Engineer: The target is a copper chaperone from Pedobacter, possibly just one domain of it.

Target sequence: METLNLKISGMGSAHCVGVVKDIIVKQDGVAIENIALGQATVSYNPEKVKPETIIQEIEKMGYKVDQ

Starting nanobody, numbered sequentially: QVQLVESGGGLVQAGGSLRLSCAASGRTSSILAIGWFRQAQGKEREFVATIILYLGLTYYTNSVKGRFTISRDDATNTVYLQMNSLKPEDTAIYYCAALVRGDYLDYANPRSYAYWGQGTQVTVSS

Modelled complex:
Amino acid sequence: METLNLKISGMGSAHCVGVVKDIIVKQDGVAIENIALGQATVSYNPEKVKPETIIQEIEKMGYKVDQ
Amino acid sequence: QVQLVESGGGLVQAGGSLRLSCAASGRTSSILAIGWFRQAQGKEREFVATIILYLGLTYYTNSVKGRFTISRDDATNTVYLQMNSLKPEDTAIYYCAALVRGDYLDYANPRSYAYWGQGTQVTVSS
Repeated sequence: METLNLKISGMGSAHCVGVVKDIIVKQDGVAIENIALGQATVSYNPEKVKPETIIQEIEKMGYKVDQ
Repeated sequence: QVQLVESGGGLVQAGGSLRLSCAASGRTSSILAIGWFRQAQGKEREFVATIILYLGLTYYTNSVKGRFTISRDDATNTVYLQMNSLKPEDTAIYYCAALVRGDYLDYANPRSYAYWGQGTQVTVSS
């Protein structure tokens, strides 16, 4: 398991935090360590998922992710 | 570029059920989410439910959880709102709306939705 720290813009409310959380946990091999407005810390299994894939799913919703 | 047409509203007794339909046409591949909002006479439009299409994630306002279910039919570009155990407080005009890409993507905020249907009346009598 490896750690990924994300800065996420476009999250204006607790509803957005919930959406980003659900996007992340829907992916196999990913767990949330911490999430709040504008940021998330996740752990992932590099044999199951790549950081690029985690980021791409968040960005499909129109949020912007900085590492 | 996106047209939305609601149907399925009507008059029903308390405890009854209705299913609303939201048929989408036009450039439907741009839609990220379809939401249902409602507006009771003299009140602000309020969030009811939304479905995020590419993941099938659903969200509900607290007052309808366990009673309403949002779903979709990919083959017909139609989103449904199954409304069970209806109460007089559910009386409102129900609107479907489409969320497309934008700067502030809040599924519960009507300002995040670019396209709106004309509404369908739901009236729940005691």

Analyst: All structures and binding outcomes here are computed, and none is measured.

Engineer: The first candidate is Y104V, in CDR3. How does it fare?

Analyst: Predicted binding is essentially unchanged, so the parent sequence stays. Tyrosine only grazes the target's G10, and valine grazes G10 and G12. Some hydrogen bonds shift elsewhere, but the ring seems to contribute little.

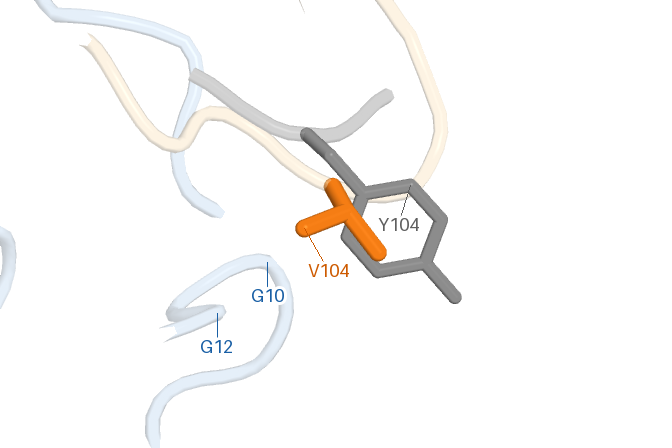
Y104V beside target G10 and G12, with the old side chain gray, the new one orange and target residues blue. Only one of the repeated predictions is pictured each time, with dashes for its possible hydrogen bonds; the text goes by what most predictions agree on, which may be fewer bonds.

Engineer: What about D106T, in the same loop?

Analyst: That is a large predicted loss. Aspartate hydrogen-bonds to the target's S13 and H15, whereas the threonine candidate has no reliable binding pose. Its neutral, branched side chain may be a poor substitute for the carboxylate.

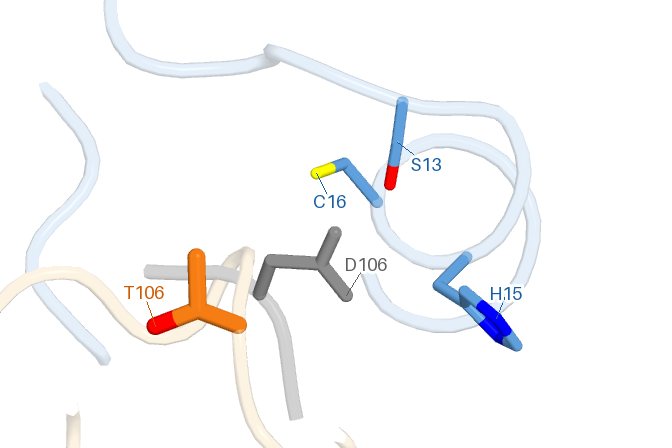
D106T with target S13, H15 and C16.

Engineer: And L57Y+R101H, spanning CDR2 and CDR3?

Analyst: Another large predicted loss. In the parent sequence, L57 rests against target D22, and R101 hydrogen-bonds to the backbone of target E59 and K60. The candidate cannot be placed with confidence, and neither replacement can be blamed individually.

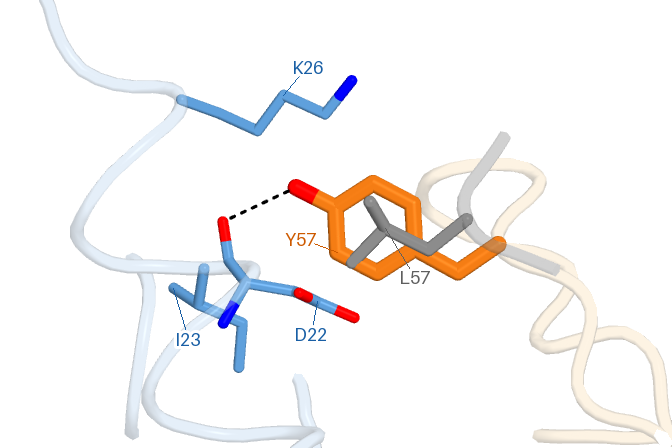
L57Y with target D22, I23 and K26.

Engineer: How does I52Y+D103R compare?

Analyst: It brings a large predicted gain and becomes the parent sequence. In CDR2, tyrosine lies against the target's V19 and M61, as isoleucine does, while position 103 in CDR3 only brushes target G10 with either side chain. Binder Y54 now hydrogen-bonds to target E57 and K60, and binder L55 reaches M61. A broader ring may cover the hydrophobic patch better, but the credit belongs to the pair.

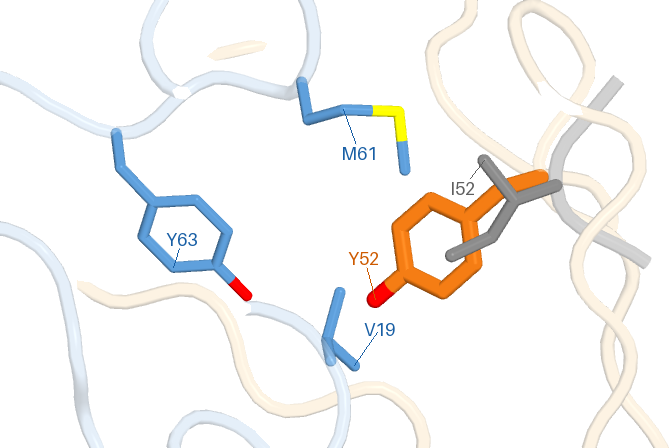
I52Y with target V19, M61 and Y63.

Engineer: What happens with Y54R+Y107S?

Analyst: The prediction holds level, so neither is kept. In CDR2, arginine trades tyrosine's hydrogen bonds for a salt bridge to target E57, but sits near the like charge of target K60. In CDR3, serine swaps tyrosine's packing on target H15 and V19 for a hydrogen bond to H15. These exchanges may roughly cancel.

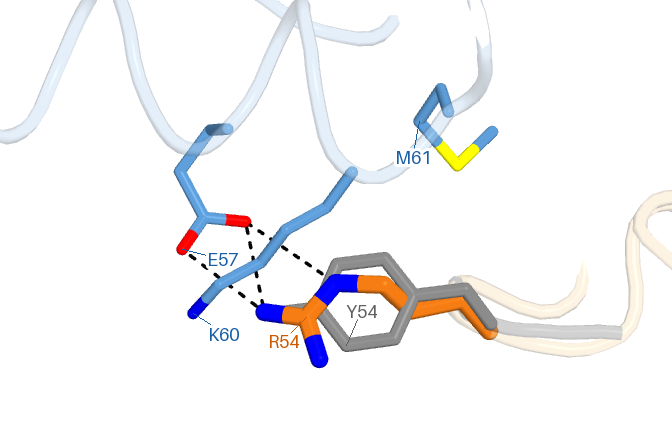
Y54R with target E57, K60 and M61.

Engineer: And Y104G?

Analyst: A predicted gain, making this the new parent sequence. In the outgoing parent, tyrosine leans on target G12, while glycine has no lasting contact. Binder L105 now packs against target G10 instead of hydrogen-bonding to its backbone, and binder Y59 regains packing on target D22. Glycine's flexibility may let the loop settle better.

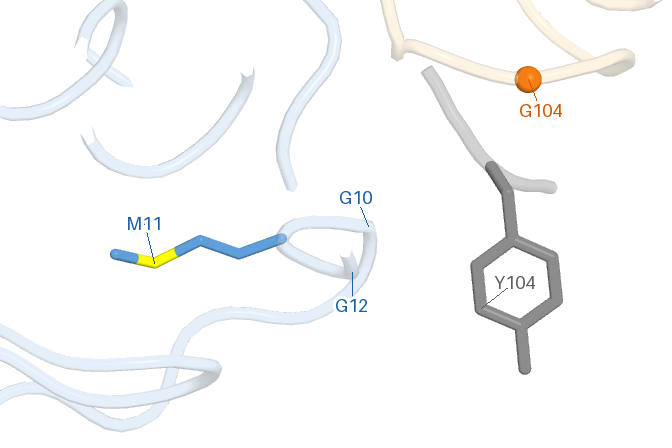
Y104G with target G10, M11 and G12.

Engineer: What does Y107N do?

Analyst: It causes a large predicted loss. Asparagine only skims target H15 and V19, where tyrosine packs, and binder D106 loses its hold on H15. The ring itself may be dispensable, since serine is tolerated in the earlier pair. Serine hydrogen-bonds to H15, though, and asparagine offers no such compensation.

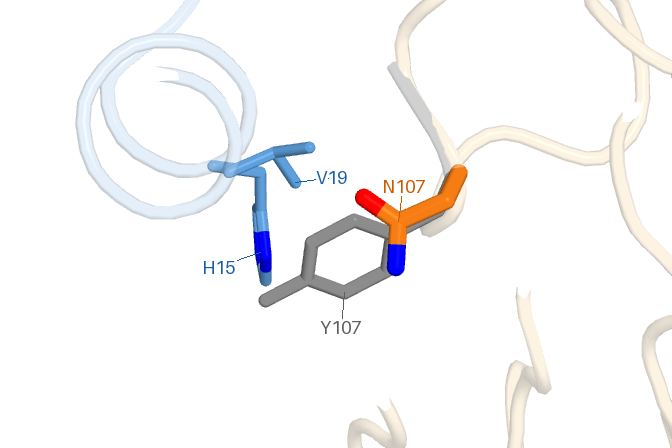
Y107N with target H15 and V19.

Engineer: Next is Y54K+G104R.

Analyst: The pair gives a predicted loss. Lysine gives up tyrosine's hydrogen bonds to target E57 and K60 without forming arginine's salt bridge. R104 touches target G12, but the packing that appears with glycine, at binder L105 and Y59, disappears. Either replacement could be responsible.

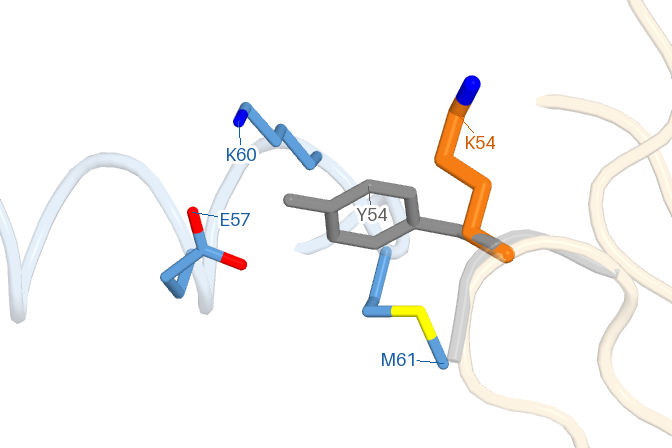
Y54K with target E57, K60 and M61.

Engineer: How about L57V alone?

Analyst: The result is a predicted loss. Leucine lies against the target's D22 and K26, while the shorter valine keeps only K26. Binder L55 also comes away from target I23 and M61, so leucine's reach probably helps seat CDR2 on the helix.

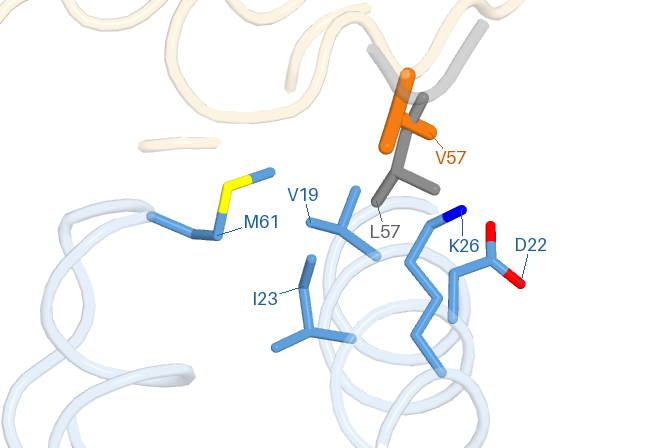
L57V with target V19, D22, I23, K26 and M61.

Engineer: And R101S+L105K, both in CDR3?

Analyst: Together they produce a predicted loss. Serine drops arginine's hydrogen bond to the backbone of target E59. Leucine nestles against target G10, G62 and Y63, whereas lysine makes only glancing contacts. A charge may suit that spot poorly, but the two effects cannot be separated.

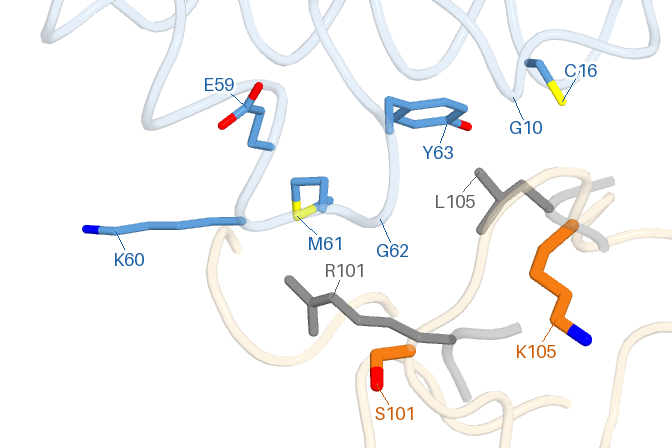
L105K and R101S with target G10, C16, E59, K60, M61, G62 and Y63.

Engineer: What about D106S?

Analyst: A predicted loss, though milder than with threonine. Serine keeps the hydrogen bond to target S13 but loses both the bond and the packing with H15. Aspartate's two oxygens seem better placed to engage both residues.

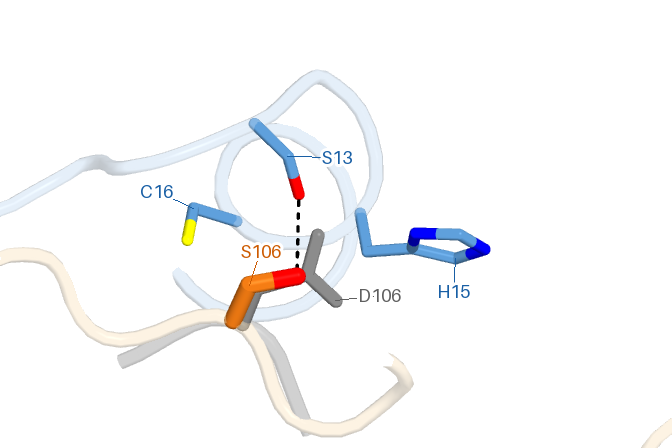
D106S with target S13, H15 and C16.

Engineer: How does Y54R do by itself?

Analyst: It makes no real predicted difference and is not kept. Arginine again replaces tyrosine's hydrogen bonds with a salt bridge to target E57, and still packs on target K60 and M61. Repulsion from K60 may offset the attraction.

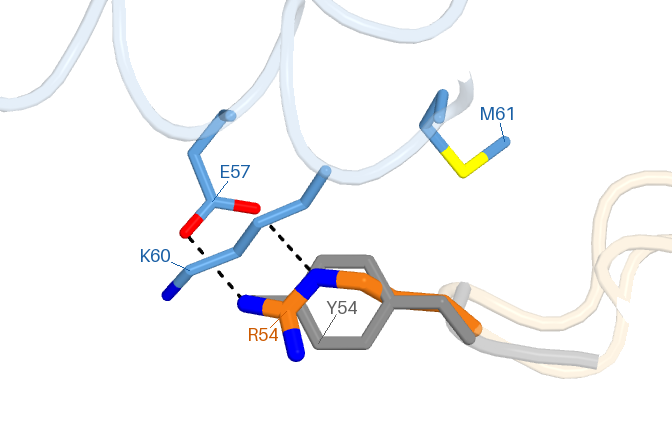
Y54R with target E57, K60 and M61.

Engineer: And L105F?

Analyst: The prediction is flat, so leucine stays. Phenylalanine keeps the packing on target G10 and Y63 but loses G62. Either bulky hydrophobic side chain appears to serve.

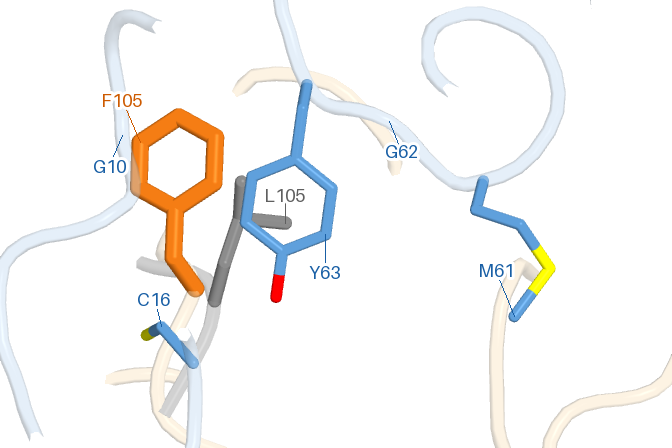
L105F with target G10, C16, M61, G62 and Y63.

Engineer: What does L55S do in CDR2?

Analyst: It yields a predicted gain and joins the parent sequence. Leucine touches target I23, K26 and M61, and serine keeps only M61. However, binder L57 now reaches I23, and binder L32 reaches target G62. The smaller residue may give its neighbors room, although the contacts do not fully explain the gain.

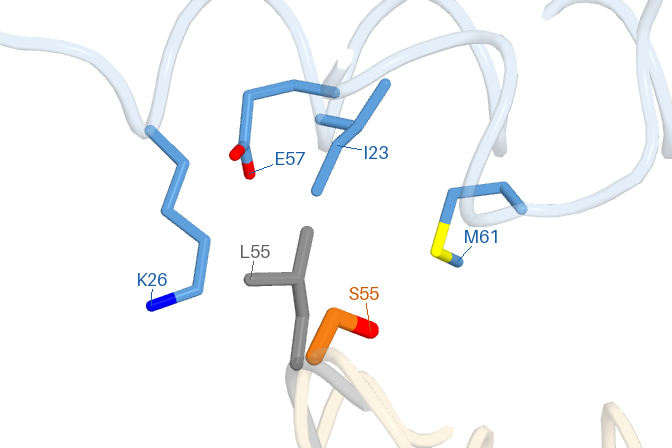
L55S with target I23, K26, E57 and M61.

Engineer: How does L105G fare?

Analyst: Here there is a predicted loss. Leucine's packing on target G10, G62 and Y63 dwindles to faint contacts, and binder R101 loses its bond to the backbone of target E59. Bulk at this position probably steadies the loop.

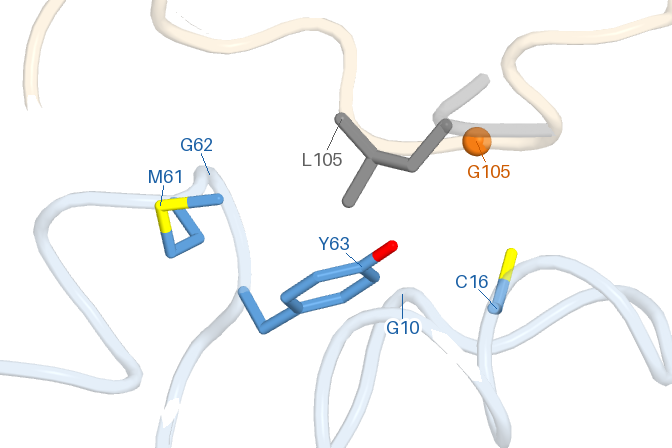
L105G with target G10, C16, M61, G62 and Y63.

Engineer: What about L32E, in CDR1?

Analyst: The predicted loss is large. Leucine sits against target M61 and G62, while glutamate merely brushes them and K60, forming no salt bridge. Binder Y54 and L105 lose some packing too. A charge beside the hydrophobic methionine is probably costly.

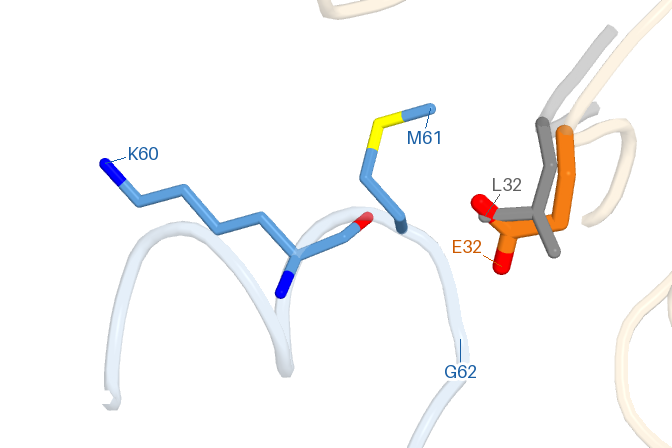
L32E with target K60, M61 and G62.

Engineer: And L105P?

Analyst: That comes out as a predicted loss. Proline retains target G62 and Y63 and adds a backbone hydrogen bond to Y63, but loses G10. Leucine and phenylalanine both pack on G10, which suggests that reaching it matters.

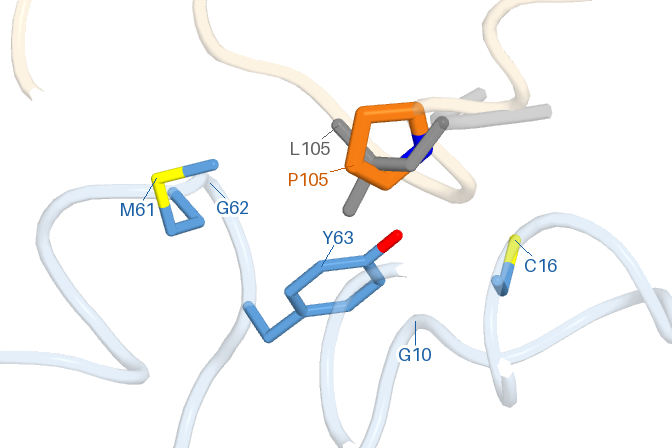
L105P with target G10, C16, M61, G62 and Y63.

Engineer: Which design is best overall?

Analyst: The one carrying I52Y+L55S+D103R+Y104G, a large predicted gain over the start with a confidently modelled interface.

Its sequence is: QVQLVESGGGLVQAGGSLRLSCAASGRTSSILAIGWFRQAQGKEREFVATIYLYSGLTYYTNSVKGRFTISRDDATNTVYLQMNSLKPEDTAIYYCAALVRGRGLDYANPRSYAYWGQGTQVTVSS

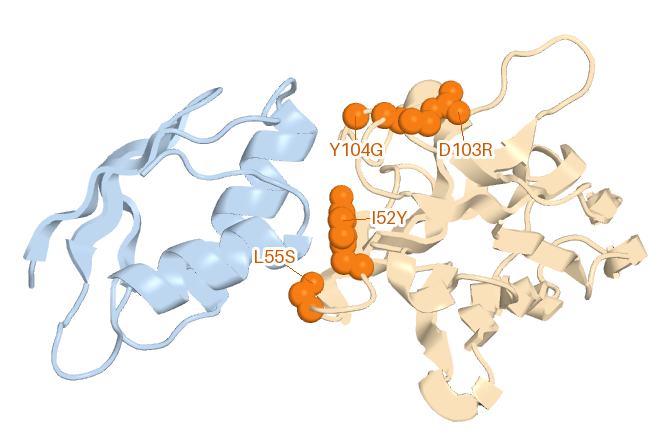
The final complex, with the target pale blue, the binder pale orange and side chains that differ from the start as orange spheres.

Engineer: What does this target want from a binder?

Analyst: The predictions favor hydrophobic cover on the target's V19 and M61, supplied by binder L32 and Y52, although Y52 is only seen together with R103. They favor leucine at binder 57 against target D22 and I23, and leucine or phenylalanine at binder 105 against target G10 and Y63.

For polar contacts, they favor binder D106 bridging target S13 and H15, and tyrosine or arginine at binder 54 facing target E57. Binder Y107 packs on H15 and V19. Binder Y59 bonds to target D22, and binder R101 to the backbone of target E59, though neither is varied alone. Small residues do well at binder 55 and 104, perhaps by letting their neighbors fit.

On the binder, the predictions argue against glutamate at 32, valine at 57, glycine or proline at 105, serine or threonine at 106, and asparagine at 107.